# A nanobody against a bacterial GCN5-related N-acetyltransferase

An aspartate near the N-terminus of the target, a bacterial GCN5-related N-acetyltransferase, marks one end of the binding site. It leads into a β-strand, beside which lies a helical face of mixed charged and nonpolar residues. All structures and effects on binding described here are computed from models of the interface, and none is measured.

Target sequence: MAIDIVIRDAEKKDLAAVIKIDADISIGVYGSVVDKKAYWQEIFDYYVLREKDKRVFLVAEEGGEVAGFIVGEARAWEFGSPLCGWVFAVEVSPARRTHGVGQMLFKAICDKLRQTGVSTIRTMVETDNKVTLSFYRSQGMRTGKHIELEMQI

Starting nanobody: QVQLVESGGGLVQAGGSLRLACIASGRTSDIFVTAWFRQAPGKEREFVAAIYLASGNTYYGESVKGRFTISRDNAKNTVYLQMNRLKPEDTAVYFCAASDKYLQDTSREKYYRFWGQGTQVTVSS

Modelled complex:
Amino acid sequence: MAIDIVIRDAEKKDLAAVIKIDADISIGVYGSVVDKKAYWQEIFDYYVLREKDKRVFLVAEEGGEVAGFIVGEARAWEFGSPLCGWVFAVEVSPARRTHGVGQMLFKAICDKLRQTGVSTIRTMVETDNKVTLSFYRSQGMRTGKHIELEMQI
Amino acid sequence: QVQLVESGGGLVQAGGSLRLACIASGRTSDIFVTAWFRQAPGKEREFVAAIYLASGNTYYGESVKGRFTISRDNAKNTVYLQMNRLKPEDTAVYFCAASDKYLQDTSREKYYRFWGQGTQVTVSS
């Protein structure tokens, strides 16, 4: 049976489903996690509940239920470079990963970010996260020219 | 909201050509995809063609593939349907529709939130 997958802008009502999907993915993940409810509320406050001119939060509905989400924005990157699209997070419910939801989410956010005027999409992947890296590479992304550097302040 | 206005309908002889236009206004940045549907008298509404506005990707119904071309001019918020080699079977009211959702199947009319009033196309023998 063919299941309709539809990608739309996230709404306030989607918060519970986003938290659940992230919790289901975090089962068995090594490392400490922050308070997931507080975290996703803050992300929703910024990407969904404010003016969204440059910010994009999309959800996938499969059979009327939220099956995944993707978050990004058009932003400055390196001084002197054009603005780029930056993908912050992509998550698909483990039960629905073979239904093409992730690919549809990625295509949709590319369309939204392209509408802001950007022509380059960037992301960061934790070095041990081979699943997410494999996903982005399957969408045509390649290692870029930049190295991430960090320091506590 | 989005408003859609069709134009370019009319009477044409079989084998002829016609170009429809769909002009969008309002919050047009919400639109992912714009499509044409048509409805002949006594028949169900039928998918004709769709175009994703950002990527330019196009999709066609089997009955029009190879004869019709959908295109867009984003600067004018306009989507066109070029109809060539028209047949009497193409006679219908043609509706422009737009979706604020990215669709797996662009032929599913239930996902098109915004609709024009329709324009009549009549193809005479």

Numbering is sequential along each chain and follows no antibody scheme. Every mutation is in the binder, and each trial modifies the current lead, initially the starting nanobody.

## The aromatic contacts and the target strand

Trial 1 is p.Phe32Gly/p.Tyr111Gly. Phe32 in CDR1 rests against target Ala108, Asp111 and Lys112, while the binder's Tyr111 in CDR3 hydrogen-bonds to target Asp4 and lies over Asp4 and Val6. The variant is likely a far poorer binder than the current lead. No reliable pose emerges, plausibly because glycine strips aromatic surface from both ends of the interface at once.

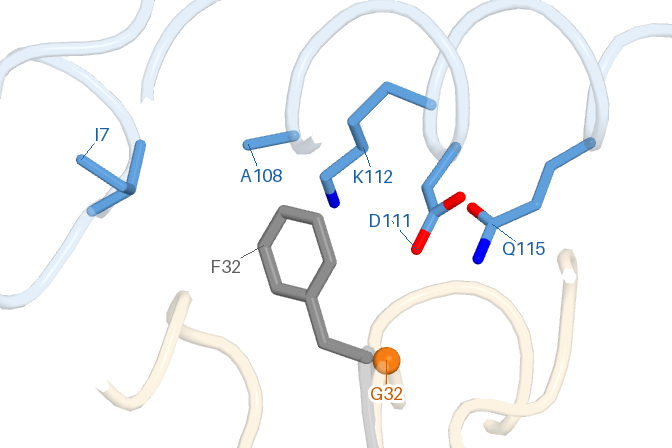
Close-up of p.Phe32Gly overlaid on the lead's pose near target Ala108, Asp111 and Lys112, with the old side chain gray, the new one orange and target residues blue. In every panel, a dashed line is a polar contact in that particular model; some don't hold up in repeat predictions, and the text doesn't count them.

Trial 2 makes p.Tyr102Ala/p.Leu103Thr in CDR3. Tyr102 pairs its backbone with target Ile7 and nestles against Ile7, Lys107 and Ala108; Leu103 only grazes target Ile5, Val6 and Met104. The pair is predicted to weaken affinity severely. The binder cannot be placed with confidence. Loss of the ring bridging strand and helix is a likely cause, although the threonine may contribute.

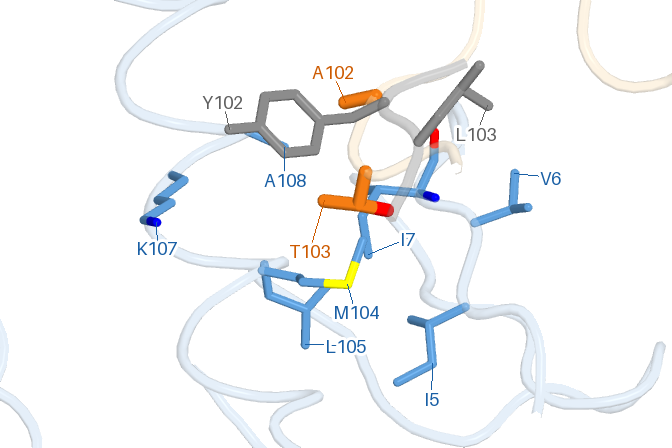
p.Tyr102Ala/p.Leu103Thr overlaid on the lead's pose, with target Ile5, Val6, Ile7, Lys107 and Ala108.

Trial 3 introduces p.Leu103Lys/p.Gln104Tyr. Next to the lightly engaged Leu103, Gln104 hydrogen-bonds to the backbone of target Ile5 through both main chain and side chain, and contacts Ile5 and Met104. From what the model says, these mutations likely diminish binding greatly. The pose becomes uncertain. A rigid ring may fit poorly at the strand edge, and lysine brings charge to a nonpolar patch.

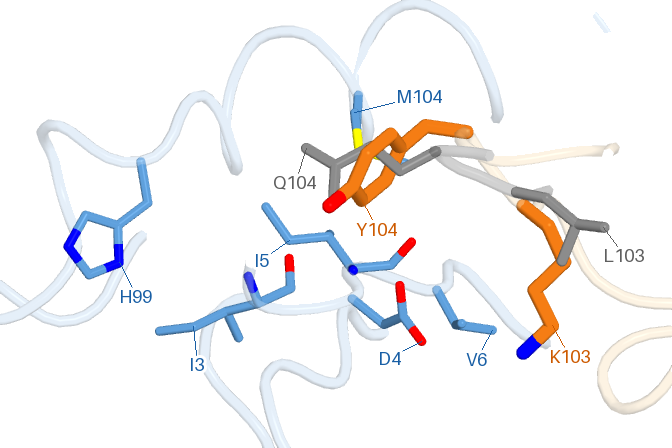
p.Leu103Lys/p.Gln104Tyr overlaid on the lead's pose, with target Ile5, Val6 and Met104.

## The helical face and the flanks

Trial 4 is p.Ile31Phe/p.Ala54Arg. The backbone of Ile31 in CDR1 hydrogen-bonds to target Gln115, and Ala54 in CDR2 sits against target Asp111 and Arg114. With these mutations, the binder's predicted affinity falls steeply. No dependable complex results. Arginine could in principle pair with target Asp111, but it may be too large here and would also approach the like charge of Arg114.

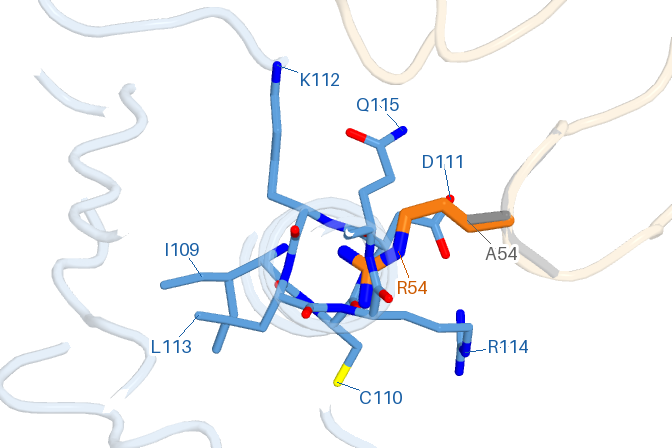
p.Ala54Arg overlaid on the lead's pose, with target Asp111, Arg114 and Gln115.

Trial 5 changes CDR2 with p.Tyr52Val/p.Ala54Asn. Tyr52 brushes target Asp111, which Ala54 also contacts along with Arg114. This is likely a much poorer binder than the current lead. Its position on the target is unresolved. Even asparagine may crowd the helix, or the Tyr52 ring may support the loop's shape.

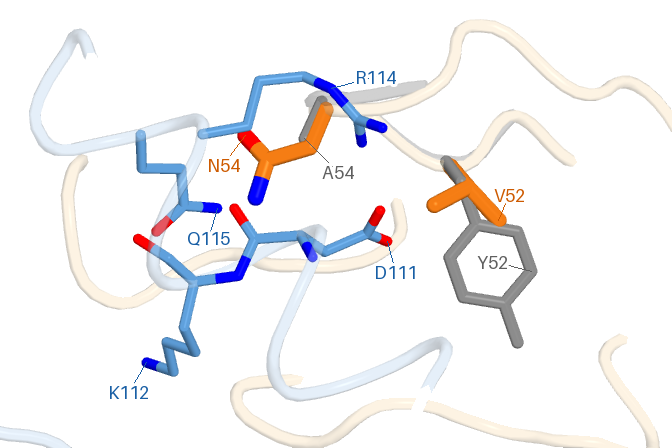
p.Tyr52Val/p.Ala54Asn overlaid on the lead's pose, with target Asp111 and Arg114.

Trial 6, p.Ile31Pro/p.Tyr111Trp, alters the residue bonded to target Gln115 and the tyrosine that covers target Asp4 and Val6. The combination is expected to weaken affinity sharply. The model finds no trustworthy pose. Proline may distort the CDR1 backbone, while tryptophan is bulkier than tyrosine and lacks its hydroxyl. The starting nanobody remains the current lead.

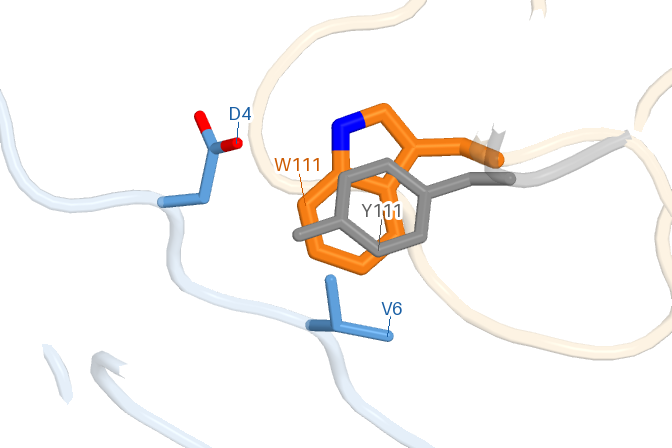
p.Tyr111Trp overlaid on the lead's pose, with target Asp4 and Val6.

## The CDR3 pairing and its neighbors

Trial 7 is p.Ser29Arg/p.Gln104Ser. Ser29 in CDR1 skims target Lys112 and Gln115, and Gln104 grips the backbone of target Ile5. According to the model, the mutations likely enhance binding, and both are carried into the current lead. Ser104 preserves the hydrogen bonding and the packing against target Ile5 and Met104, while Arg29 adds a faint contact with target Asp53. Serine may do glutamine's job with less flexibility to lose, though the arginine could also explain the gain.

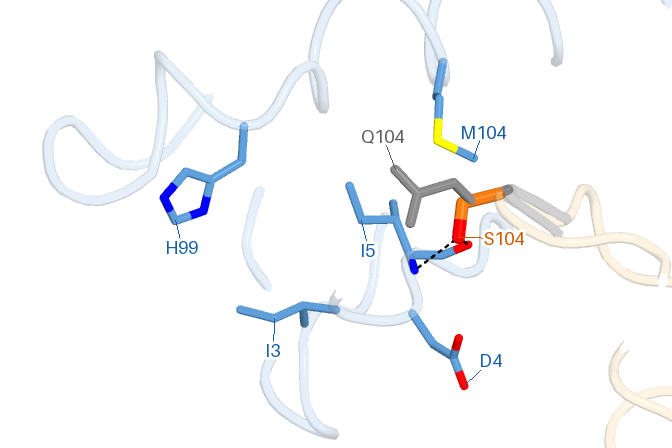
p.Gln104Ser with target Asp4, Ile5 and Met104.

Trial 8 makes p.Ser104Ala/p.Arg108Val. The Ser104 hydroxyl bonds to the backbone of target Ile5, and Arg108 in CDR3 forms a salt bridge with target Asp4. The binder's computed affinity falls. Ala104 retains the main-chain pairing and packing but loses the side-chain bond, and Val108 makes no lasting target contact. Either lost polar interaction could account for the decline.

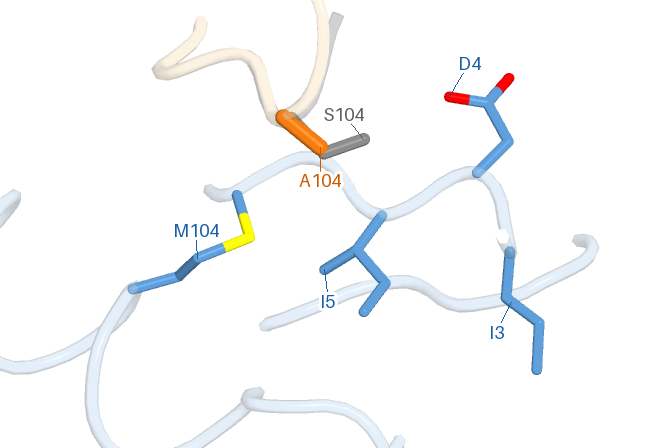
p.Ser104Ala with target Asp4, Ile5 and Met104.

Trial 9 introduces p.Ser55Pro/p.Tyr102Thr. Ser55 in CDR2 lies at the fringe of target Asp111 and Arg114, and Tyr102 now contacts target Met104 as well as Ile7, Lys107 and Ala108. The result is likely a far poorer binder than the current lead. No convincing pose is found. Threonine suits a strand but probably cannot fill the ring's space, and proline may also bend CDR2.

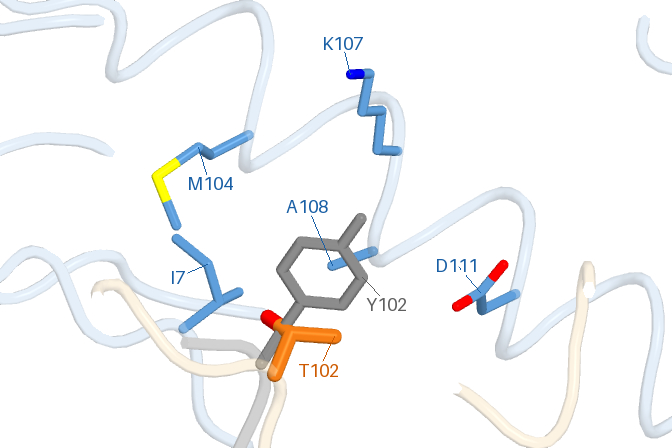
p.Tyr102Thr overlaid on the lead's pose, with target Ile7, Met104, Lys107 and Ala108.

Trial 10, p.Arg29Ser/p.Ser104Gln/p.Asp105Asn, restores two starting residues and neutralizes a third position. Arg29 lightly touches target Asp53, Lys112 and Gln115, Ser104 bonds to target Ile5, and Asp105 in CDR3 sits near the like charge of target Asp4. The set is predicted to weaken affinity substantially. Gln104 keeps the Ile5 bonds, Ser29 no longer reaches Asp53, and Asn105 just grazes Asp4. These contacts hardly explain so large a drop, but it fits the earlier preference for Arg29 with Ser104.

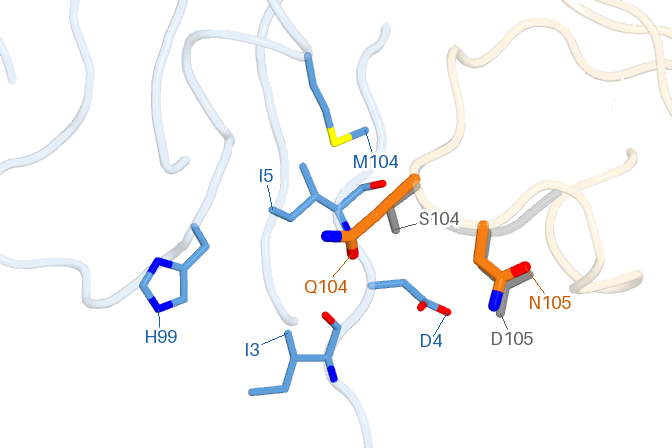
p.Ser104Gln/p.Asp105Asn with target Asp4, Ile5 and Met104.

## The helix contacts and target Asp4

Trial 11 is p.Ala54Ile/p.Leu103Tyr. Ala54 abuts target Asp111 and Arg114, and in the current lead Leu103 leans on target Val6. The model indicates that these mutations likely diminish binding greatly. The binding mode is no longer well defined. Charged, polar and nonpolar replacements for Ala54 have now all accompanied losses, suggesting limited room, although none is tested alone.

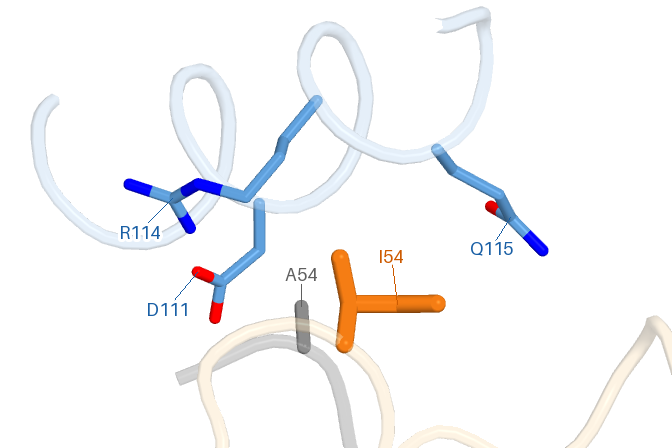
p.Ala54Ile with target Asp111, Arg114 and Gln115.

Trial 12 makes p.Tyr102Trp/p.Lys110Arg in CDR3. Tyr102 spans the target's strand and helix, whereas Lys110 scarcely reaches target Asp4. Predicted affinity falls markedly. Yet Trp102 keeps tyrosine's contacts and adds a hydrogen bond to target Asp111, Arg110 forms a salt bridge with Asp4, and binder Lys101 gains contact with target Arg8. The contacts leave the loss unexplained.

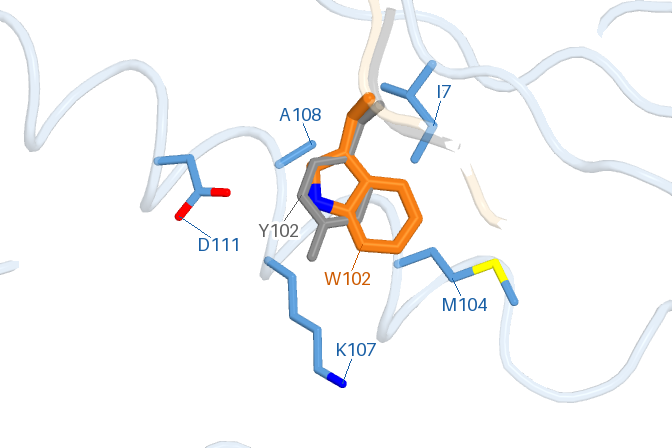
p.Tyr102Trp with target Ile7, Met104, Lys107, Ala108 and Asp111.

Trial 13 introduces p.Asp105Leu/p.Tyr111Lys. Both old residues face target Asp4: Asp105 with a like charge, and Tyr111 with a hydrogen bond and a ring that also covers Val6. This variant is likely a much poorer binder than the current lead. Leu105 settles against Asp4, and Lys111 forms a salt bridge with it while still touching Val6. Binder Lys101 reaches target Arg8, and Ser104 bonds to the backbone of target Ile3. These gains may not repay losing the ring or placing leucine against a carboxylate.

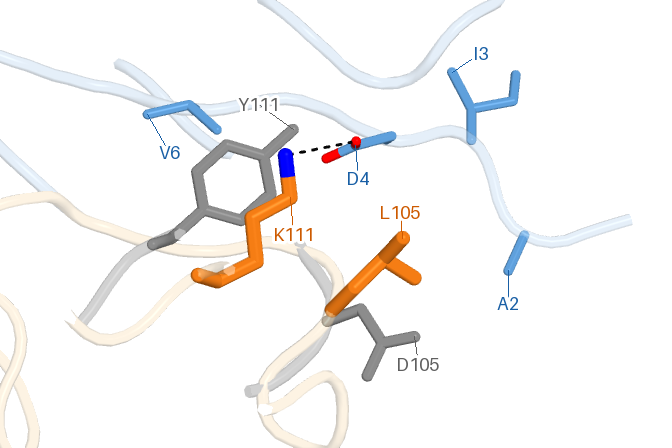
p.Asp105Leu/p.Tyr111Lys with target Ile3, Asp4 and Val6.

## The loops around the interface

Trial 14 is p.Ile31Leu/p.Asp105Asn. Ile31 bonds through its backbone to target Gln115, and Asp105 lies close to target Asp4. The pair is predicted to improve affinity, and both mutations join the current lead. Leu31 keeps the bond, Asn105 touches Asp4 only lightly, and binder Lys101 again contacts target Arg8. Relief of charge repulsion is plausible, but the same asparagine accompanies a large loss in trial 10, so leucine or the retained Arg29 and Ser104 may matter too.

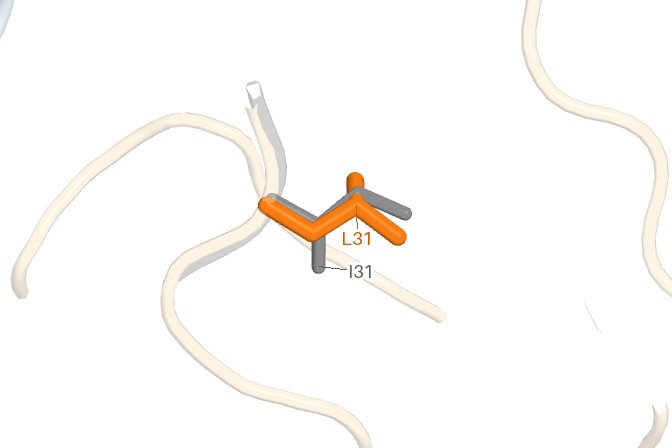
p.Ile31Leu, with no target residue near enough to be drawn.

Trial 15, p.Val33Leu/p.Leu53Pro/p.Asp100Glu, changes one residue in each CDR, none of them in steady contact with the target. From what the model says, the mutations likely enhance binding, and all three pass into the current lead. Glu100 just reaches target Ile7, Leu33 and Pro53 stay off the target, and binder Lys101 loses its contact with target Arg8. Direct contacts explain little here; the loops may instead be better shaped for binding.

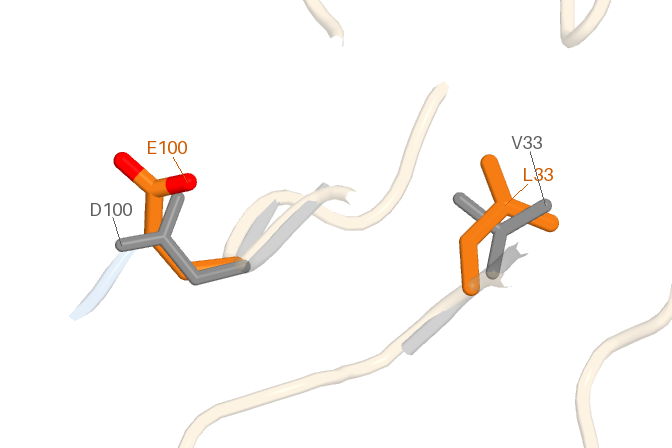
p.Val33Leu/p.Asp100Glu, with no target residue near enough to be drawn.

Trial 16 makes p.Tyr52His/p.Ser104Glu. Tyr52 glances off target Asp111, and Ser104 bonds to target Ile5 through main chain and hydroxyl. The binder's modelled affinity falls steeply. His52 keeps the light contact, but Glu104 loses its hydrogen bonds to Ile5 and packs only against target Met104. A carboxylate cannot donate to a backbone carbonyl and may be repelled by target Asp4, which would explain the broken pairing.

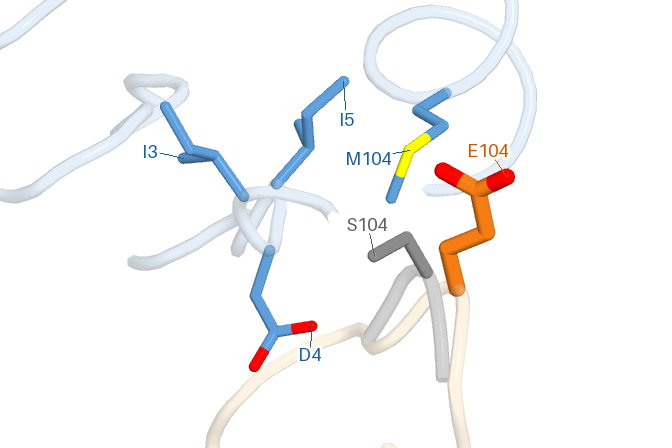
p.Ser104Glu with target Asp4, Ile5 and Met104.

Trial 17 is p.Phe32Ile/p.Tyr52Gln/p.Arg108Tyr. Phe32 now contacts target Leu58 in addition to Ala108, Asp111 and Lys112, Tyr52 brushes target Asp111, and Arg108 pairs with target Asp4. The variant is likely a far poorer binder than the current lead. No credible pose remains. Losing the flat Phe32 ring, the salt bridge or Tyr52 could each contribute.

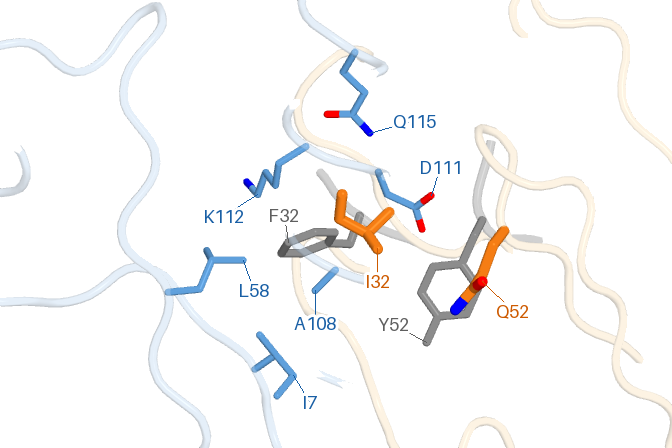
p.Phe32Ile/p.Tyr52Gln overlaid on the lead's pose, with target Leu58, Ala108, Asp111 and Lys112.

## The complete interface

The best design comes from trial 15 and carries p.Ser29Arg/p.Ile31Leu/p.Val33Leu/p.Leu53Pro/p.Asp100Glu/p.Gln104Ser/p.Asp105Asn. It is predicted to bind far better than the starting nanobody, with a confidently modelled interface.

Final nanobody: QVQLVESGGGLVQAGGSLRLACIASGRTRDLFLTAWFRQAPGKEREFVAAIYPASGNTYYGESVKGRFTISRDNAKNTVYLQMNRLKPEDTAVYFCAASEKYLSNTSREKYYRFWGQGTQVTVSS

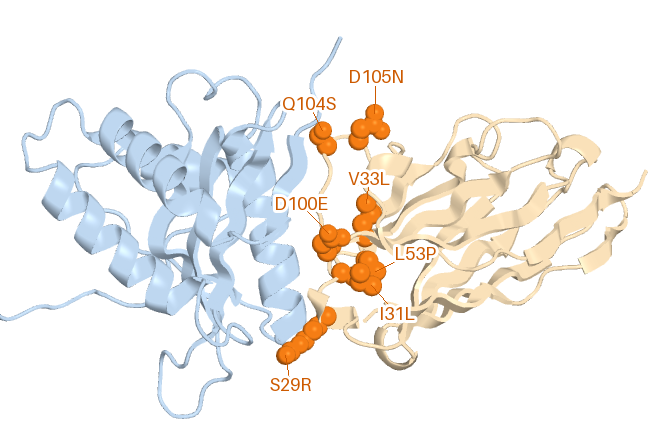
The whole final complex, with the target pale blue, the binder pale orange and side chains that differ from the start as orange spheres.

Because every trial combines mutations, preferences at single positions remain inferences. The predictions favor a CDR3 that pairs with the target strand at Ile5 and Ile7, using a small hydrogen-bond donor at binder position 104 and tyrosine at 102, with Lys101 and Leu103 against target Val6. Target Asp4 appears best served by the binder's positively charged Arg108, aromatic Tyr111 and neutral Asn105. On the helical face, the models favor the binder's Phe32 ring, a small Ala54 and a backbone bond from Leu31 to target Gln115.

They disfavor replacing the binder's contacting aromatics, even with tryptophan, enlarging position 54, and putting a ring or an acid at 104. Extra salt bridges do not ensure a predicted gain; the favored designs preserve the central contacts and adjust the loops around them.